Target, a RelE/ParE family toxin of a type II toxin-antitoxin system from Flavobacteriaceae: MKYIVEWTLLADASFEDELDFILLKWNNQEVLKFIDLVDQTITTLATGTIQGKVSKKSKIRSFLISKQTTLFFSVDEQNKQIYILLFWNNKSNPKTLKRLLERFE

Starting design, a 69-residue minibinder: MEELLRRVEGVAQEFREQKGNVSPSQIRTVKRRIKKFKEADPGETDEELLDQATRFLKARYAHRPPPAQ

Backbone model:
């Protein structure tokens, strides 16, 4: 384990949006399952077992957290830092995804 | 609700002492999330909600750098 994890403002906001979405659609227990899954995912990234699909056009990586949510992140290997960029709801408009990620390219 | 949020702050303070990575504004974020959990299910006990606070703190803040002064 060697990486420091930072969250962007967009990641903070989108994480809260995902929690609110799940809470509205289901219940507290489903929100907690998602929270635990995020914890597991970030722990895996931080321990140096970096997984994720590398984008051809940028250094933004993705990791499918669940059927519903994809995590977008980037890695600064020189400084051993991971930047959590966005928690994306997979059923959302892909044009919106492209626009949101352009700020990090 | 006031007593619950005081206990949530206590959990966050304990987390901060062990990890050093939660700011006062982030403690407010945890309290806001727990308030939402209680409002969504008023039958949850304070003990259940404190466990939820711990899990939220871990997922959100366990790997972040310590907050600036």
């Amino acid at each position: 384990m060697k990486y420091i994890v930072e969250w962007t403002l967009l990641a903070d906001a989108s994480f809260e949006d995902e929690l609110d979405f799940i809470l509205l659609k289901w219940n507290n227990q489903e929100v907690l399952k998602f929270i635990d899954l995020v914890d597991q995912t970030i722990t895996t990234l931080a321990t140096g077992t970096i997984q994720g699909k590398v984008s051809k056009k940028s250094k933004i990586r993705s990791f499918l957290i669940s059927k519903q949510t994809t995590l977008f992140f980037s890695v600064d290997e020189q400084n051993k830092q991971i930047y959590i960029l966005l928690f994306w709801n997979n059923k959302s408009n892909p044009k919106t995804l492209k626009r949101l990620l352009e700020r990090f390219e | 609700m006031e007593e619950l949020l005081r206990r949530v702050e206590g959990v966050a303070q304990e987390f901060r002492e062990q990890k050093g990575n939660v700011s006062p504004s982030q403690i407010r974020t945890v309290k806001r999330r727990i308030k939402k959990f209680k409002e969504a299910d008023p039958g949850e006990t304070d003990e259940e909600l404190l466990d939820q606070a711990t899990r939220f703190l871990k997922a959100r803040y366990a790997h972040r750098p310590p907050p600036a002064q």

The site on the target combined a helical surface with a strand running from Ile4 to Trp7. The helical part presented nonpolar side chains, including Phe15, Leu19, Leu23, Val31, Leu32 and Ile35, alongside Asn28 and the acidic Asp12, Glu16, Asp20, Asp36 and Asp39. The starting binder covered this surface with its second and third helices, while its C-terminal loop reached the strand. All structures and outcomes described here were computed, and none was tested by experiment.

## Mutant 1: T29R and A59W

With T29R in helix 2 and A59W in helix 3, the design ranked lower than the starting sequence. Binder Thr29 had only grazed target Glu16, whereas arginine formed a salt bridge with Asp12. Tryptophan kept the contacts of Ala59 with target Ile35 and Asp39 and added Trp7 and Phe15. However, binder Lys58 lost its salt bridge to Asp39, and binder Glu44 its hydrogen bond to Asn28. The bulky indole may have disturbed the fit, though the two mutations were not separated.

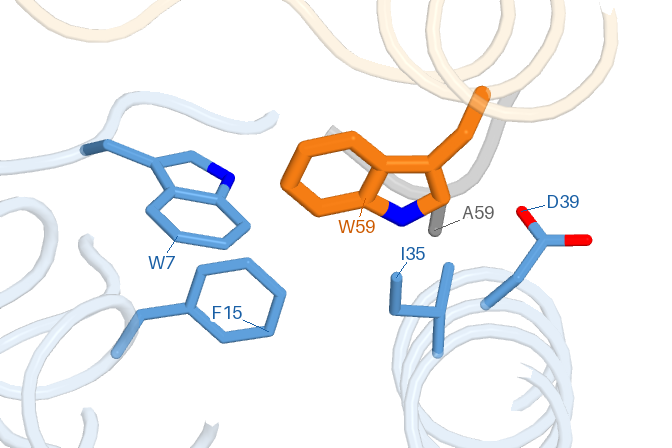
A59W is shown with target Trp7, Phe15, Ile35 and Asp39, with the old side chain in gray, the new one in orange and target residues in blue. Only one of the repeated predictions is pictured each time, with dashes for its possible hydrogen bonds; the discussion ignores those that don't recur across predictions.

## Mutant 2: E44Q

E44Q, in the loop between helices 2 and 3, left predicted affinity about the same. Glutamine made the same hydrogen bond to target Asn28 as glutamate had, which suggested that the negative charge was dispensable. The starting design remained the current lead.

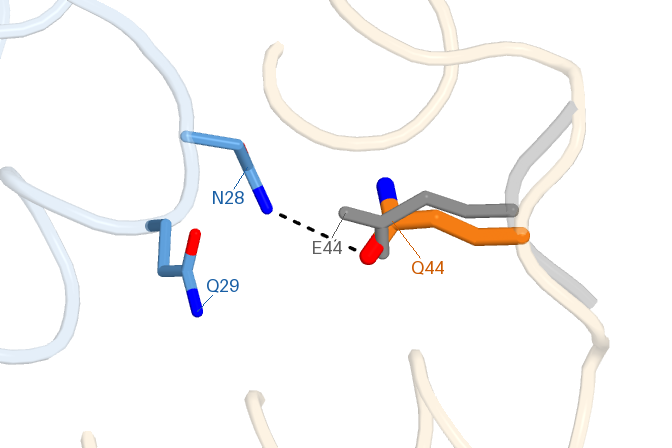
E44Q is shown beside target Asn28 and Gln29.

## Mutant 3: E44A and A59L

The modelled interface deteriorated when E44A was combined with A59L. Alanine at 44 could not hydrogen-bond to target Asn28, and binder Phe37 also lost its backbone hydrogen bond to that residue. Leucine at 59 extended the packing to target Trp7, Phe15 and Val38. Either mutation could have been responsible, but once again a larger residue at 59 touched more of the target without yielding a better design.

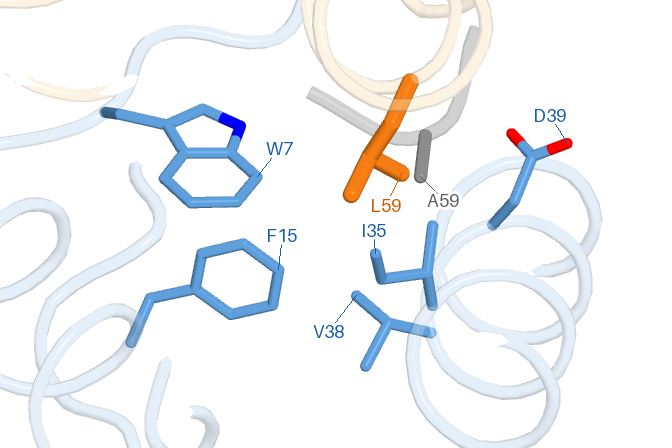
A59L is shown among target Trp7, Phe15, Ile35, Val38 and Asp39.

## Mutant 4: K31F

K31F, in helix 2, made no appreciable difference to the ranking and was not kept. Neither lysine nor phenylalanine had a steady contact with the target, so the added nonpolar surface apparently found no partner.

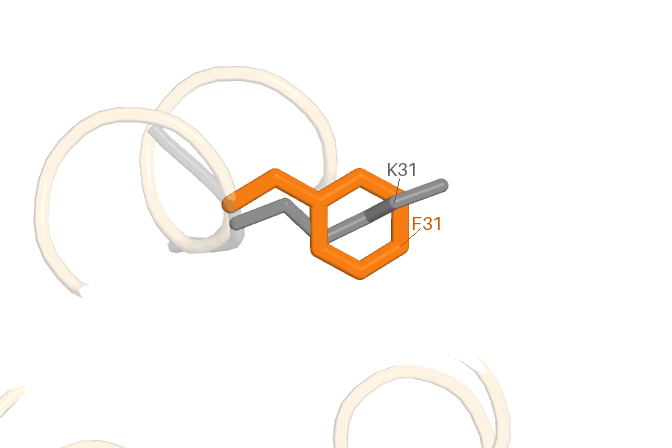
K31F is shown with no target residue near enough to be drawn.

## Mutant 5: R33K and F37D

The helix 2 pair R33K and F37D brought a large predicted loss, and the binder could no longer be placed reliably. Binder Arg33 had bridged target Glu16 and Asp20, while Phe37 had lain against Asn28, Val31 and Leu32. Lysine retains the charge but offers fewer hydrogen-bonding groups, and aspartate is costly to bury on a nonpolar patch. The latter seemed the harsher change, but neither was tested alone.

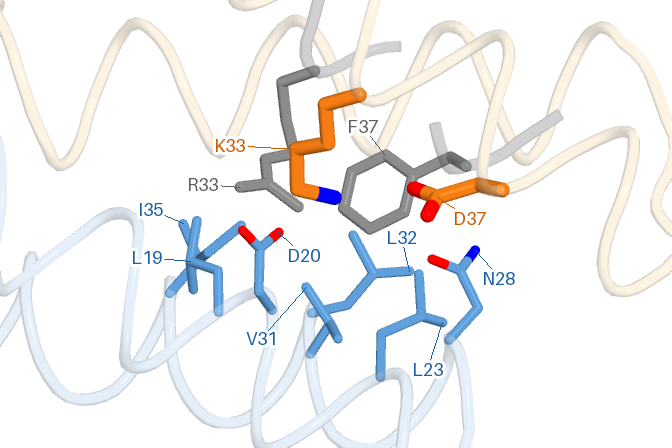
R33K and F37D are shown with target Leu19, Asp20, Leu23, Asn28, Val31, Leu32 and Ile35.

## Mutant 6: Q52F

Predicted affinity increased with Q52F in helix 3. Glutamine had rested on target Leu32, and phenylalanine reached both Leu32 and Ile35. A nonpolar ring probably suited these aliphatic side chains better than a polar amide. In helix 2, binder Thr29 and Arg33 gained packing against target Glu16 and binder Arg32 gained a salt bridge to it, although some packing was lost at binder positions 58 to 60. This mutant became the current lead.

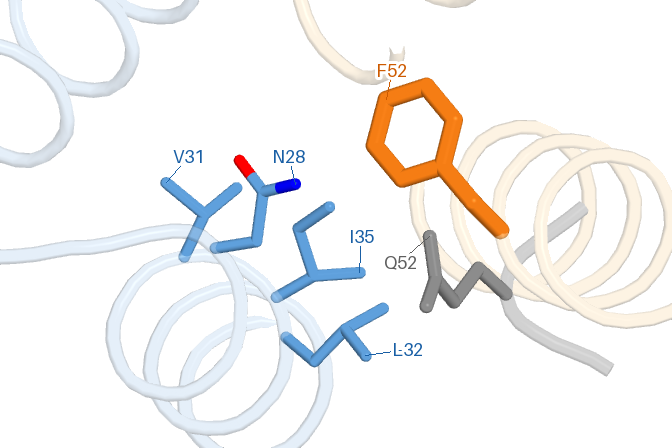
Q52F is shown with target Asn28, Val31, Leu32 and Ile35.

## Mutant 7: F52R and P65F

The mutant carrying F52R and P65F was predicted to bind far worse than the current lead, and no dependable binding mode emerged. Arginine put a charge where binder Phe52 had covered target Leu32 and Ile35. In the C-terminal loop, phenylalanine replaced a proline that had rested on target Ile4 and presumably stiffened the backbone. Either change could have unseated the binder.

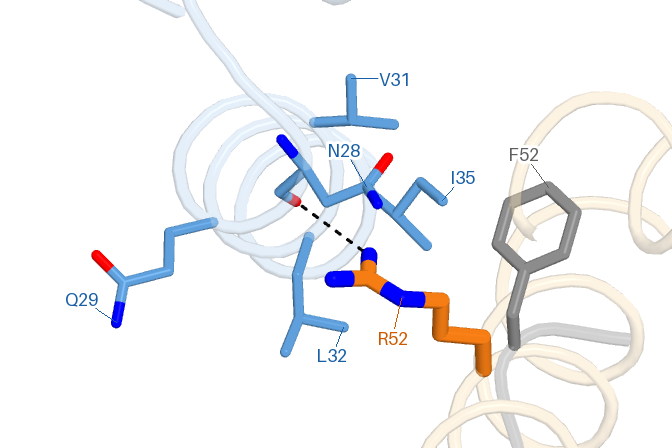
F52R is shown near target Asn28, Gln29, Val31, Leu32 and Ile35.

## Mutant 8: K36R

K36R, in helix 2, ranked lower despite preserving the charge. Arginine formed a salt bridge with target Asp20, just as lysine had. The losses lay further along the helix, where the newly acquired contacts of binder Thr29, Arg32 and Arg33 with target Glu16 disappeared. Accommodating the larger guanidinium group may have shifted the helix.

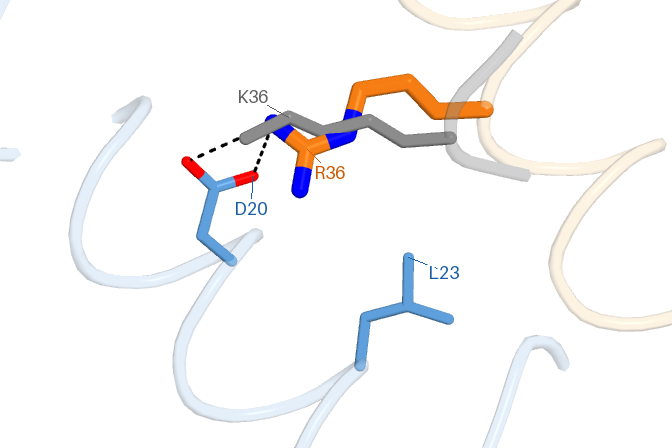
K36R is shown next to target Asp20 and Leu23.

## Mutant 9: F37Y and F52W

Enlarging two aromatic residues through F37Y and F52W made the modelled interface deteriorate sharply. Binder Tyr37 kept the backbone hydrogen bond to target Asn28 and the contact with Val31, but exchanged Leu32 for Leu23. Binder Trp52 spread beyond Leu32 and Ile35 onto Asn28 and Val31, which Phe37 had covered. The larger rings may have competed for one patch, although their separate effects were unknown.

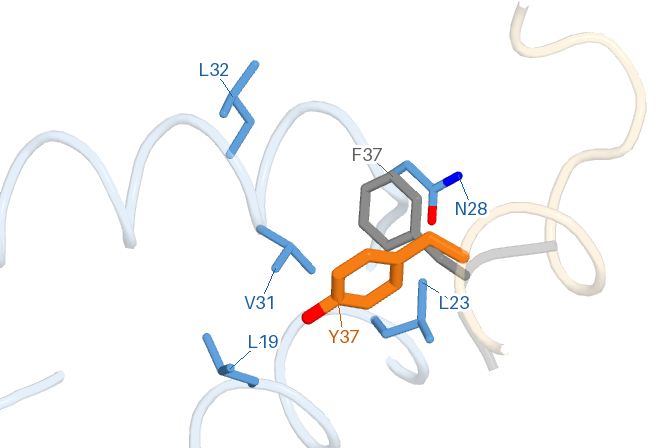
F37Y is shown with target Leu19, Leu23, Asn28, Val31 and Leu32.

## Mutant 10: F15L and R60M

Together, F15L in helix 1 and R60M in helix 3 produced a predicted gain. Binder position 15 had no steady target contact before or after. Binder Arg60 had packed against target Trp7, made a backbone hydrogen bond to it and formed a salt bridge with Asp12. Methionine gave up those polar interactions and lay against target Trp7, Asp12 and Phe15, while binder Arg64 took up the salt bridge. Binder His63 gained a hydrogen bond to target Asp39 but lost its backbone pairing with Val5.

A flexible nonpolar chain plausibly suited the two aromatic rings, though F15L could have contributed through the binder's fold. Both mutations entered the current lead.

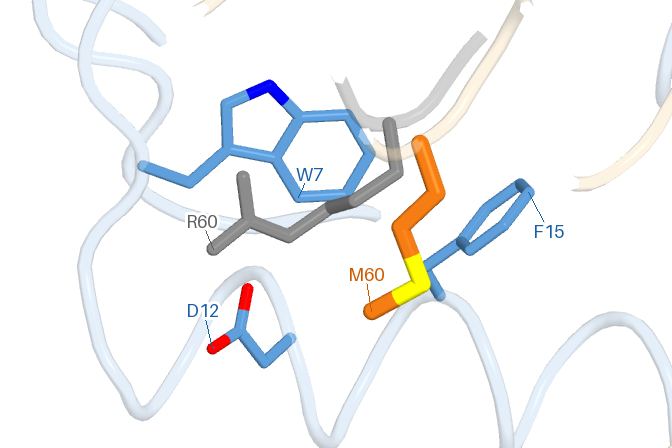
R60M is shown against target Trp7, Asp12 and Phe15.

## Mutant 11: K36L and F56N

Predicted affinity decreased steeply with K36L and F56N, and the position of the binder became uncertain. Leucine could not replace the salt bridge from binder Lys36 to target Asp20. In helix 3, a small polar asparagine replaced the ring that had spanned target Phe15, Leu19 and Ile35. Both changes looked chemically mismatched, and their shares of the loss could not be assigned.

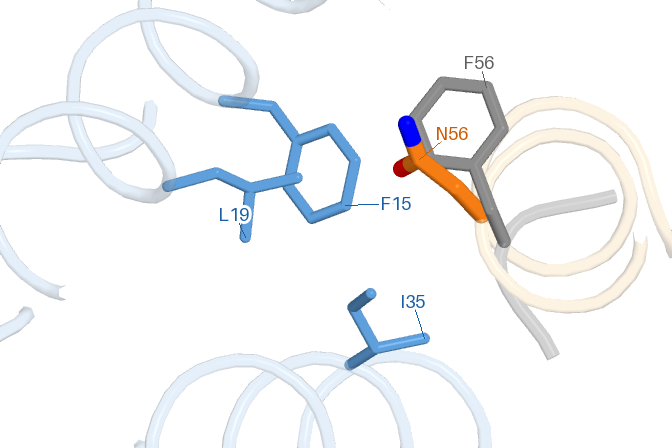
F56N is shown with target Phe15, Leu19 and Ile35.

## Mutant 12: A40N

The ranking held roughly level with A40N in helix 2, and the mutation was not retained. Alanine had only skimmed target Leu23 and Asn28. Asparagine packed against Leu23 and hydrogen-bonded both to its backbone and to Asn28. These bonds may merely have repaid the cost of taking the amide out of water.

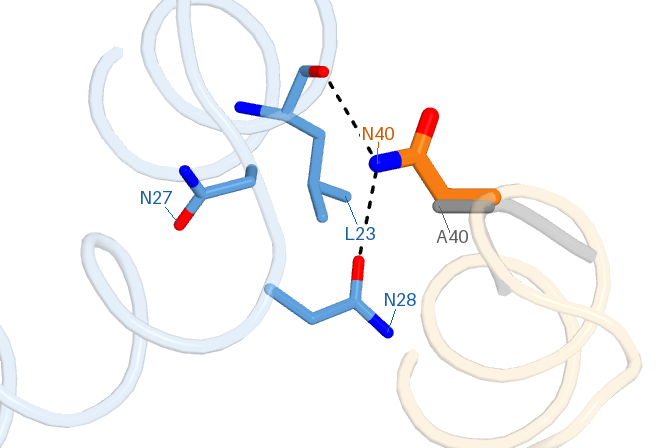
A40N is shown beside target Leu23, Asn27 and Asn28.

## Mutant 13: E44Q and L57Y

The design was predicted to bind better when E44Q was paired with L57Y in helix 3, and both were carried forward. The contacts did little to explain this. Binder Gln44 only brushed target Asn28, to which glutamate had hydrogen-bonded, and position 57 had no steady target contact as either residue. Binder Arg55 did regain its packing against target Leu32. Since E44Q alone had been neutral in an earlier background, an indirect effect of Tyr57 was plausible but unproven.

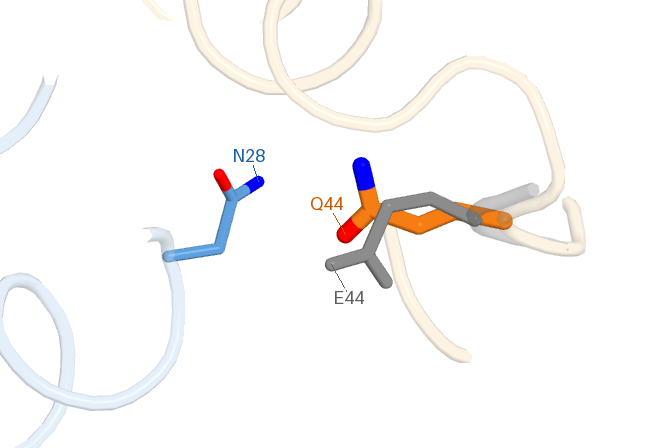
E44Q is shown near target Asn28.

## Mutant 14: Q44L

Q44L gave neither a predicted gain nor a loss, so glutamine stayed. Both side chains made only glancing contact with target Asn28. This loop position appeared to tolerate polar and nonpolar residues alike.

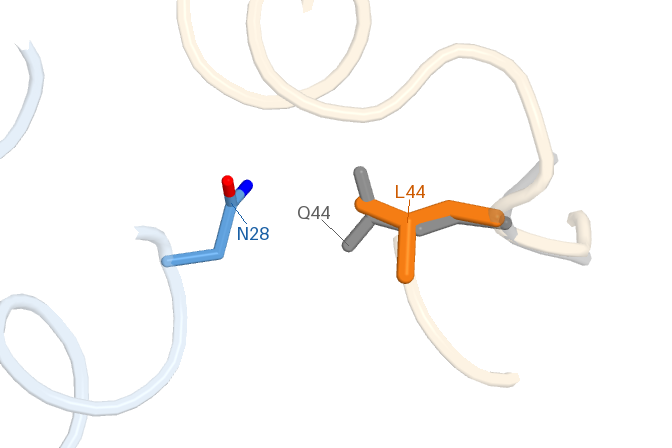
Q44L is shown alongside target Asn28.

## Mutant 15: R33V

R33V led to a predicted loss. Binder Arg33 had packed against target Glu16 and Leu19 while forming salt bridges with Glu16 and Asp20, whereas valine scarcely reached Glu16. The result suggested that this helix 2 position needed both length and positive charge, although valine's weaker helix propensity may also have counted.

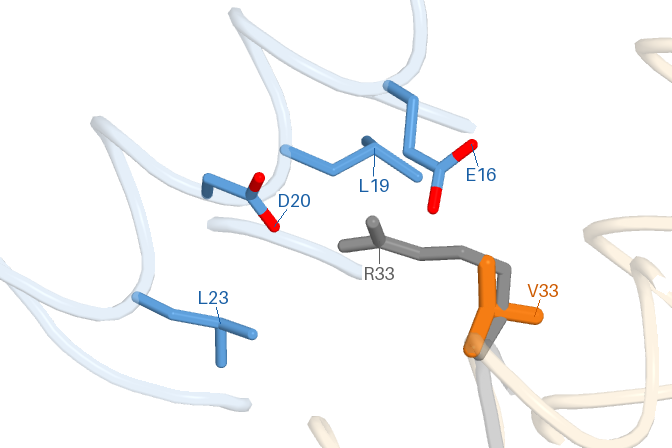
R33V is shown with target Glu16, Leu19, Asp20 and Leu23.

## Mutant 16: A59K

With A59K, the design ranked far lower than the current lead. Lysine kept alanine's contact with target Asp39 and added a salt bridge to Asp36, but neighbouring binder Lys58 lost its hold on Asp39, and binder Phe37 came off target Leu32. Tryptophan and leucine at 59 had also appeared in lower-ranked mutants, so the likeliest reading was that helix 3 needed a small residue here to sit properly.

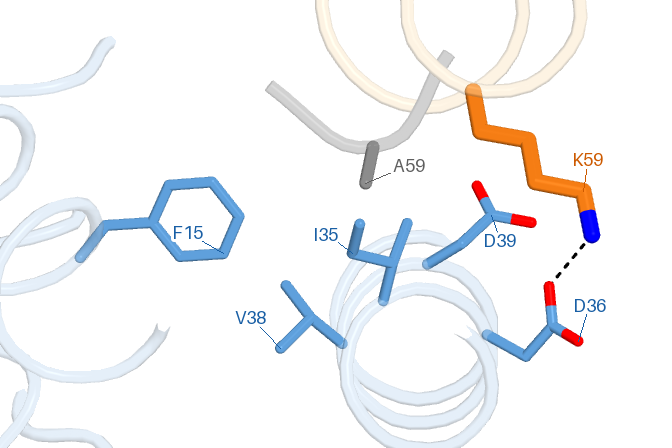
A59K is shown among target Phe15, Ile35, Asp36, Val38 and Asp39.

## Mutant 17: R16K and I27F

Predicted affinity decreased with R16K, in a binder loop, and I27F, in helix 2. Neither position had a steady target contact before or after, and binder Gln44 even gained a hydrogen bond to target Asn28. The contacts therefore did not account for the loss, which may have arisen within the binder's own fold.

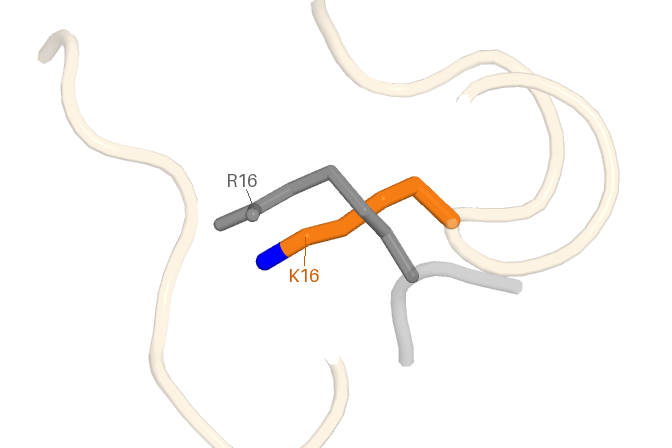
R16K is shown with no target residue in drawing range.

## Mutant 18: F52K

The modelled interface deteriorated with F52K. Lysine still touched target Leu32 but exchanged Ile35 for Asn28, and binder Phe37 lost its packing against Asn28 and Leu32. Like the original glutamine, a flexible chain with a polar tip seemed to cover this patch less well than phenylalanine.

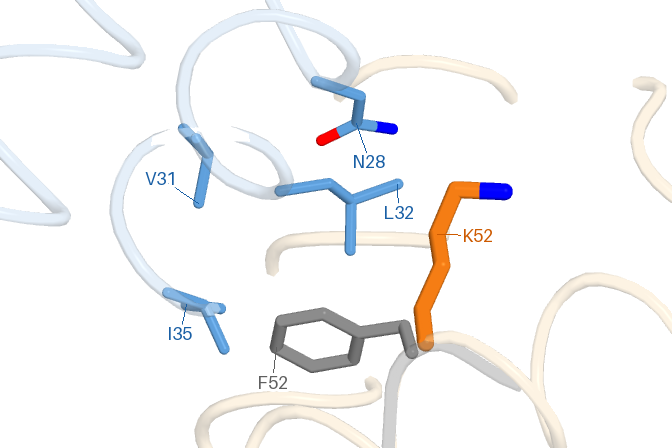
F52K is shown with target Asn28, Val31, Leu32 and Ile35.

## The final design

The best design overall was mutant 13, carrying F15L, E44Q, Q52F, L57Y and R60M. It ranked far higher than the starting design, and its interface was predicted with confidence.

Final sequence: MEELLRRVEGVAQELREQKGNVSPSQIRTVKRRIKKFKEADPGQTDEELLDFATRFYKAMYAHRPPPAQ

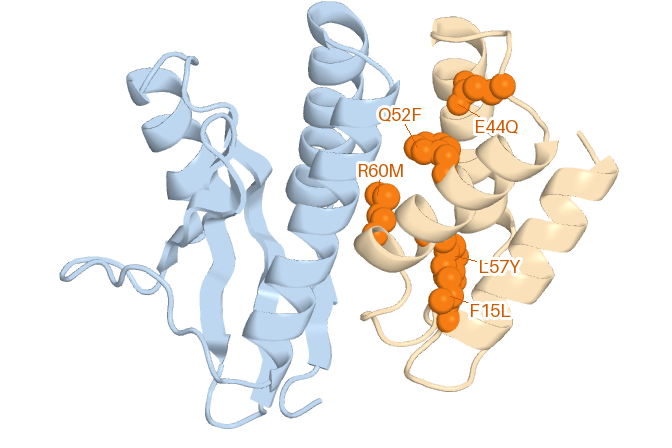
The final complex is shown with the target in pale blue, the binder in pale orange and the side chains that differ from the start as orange spheres.

The predictions favored a nonpolar centre, with binder Phe37, Phe52 and Phe56 covering target Phe15, Leu19, Val31, Leu32 and Ile35, and binder Met60 lying against target Trp7 and Phe15. The support was most direct at position 52, where phenylalanine outranked glutamine and lysine in single mutations. Positions 37, 56 and 60 were changed only in double mutants.

Around this centre, the favored design matched the target's acids with positive side chains. Binder Arg33 paired with Glu16 and Asp20, and Lys36 with Asp20, and replacing them with valine and arginine, respectively, lowered predicted affinity. Binder Arg32, Arg55, Lys58 and Arg64 met target Glu16, Asp36, Asp39 and Asp12, in that order, while binder His63 hydrogen-bonded to Asp39 and Thr43 and Pro65 rested on the strand.

Binder positions 31, 40 and 44 tolerated the single mutations tried. The predictions argued against enlarging Ala59, enlarging the rings at 37 and 52 together, or placing polar or charged residues in the nonpolar centre. They favored side chains that fitted without disturbing their neighbours over those that simply added contacts.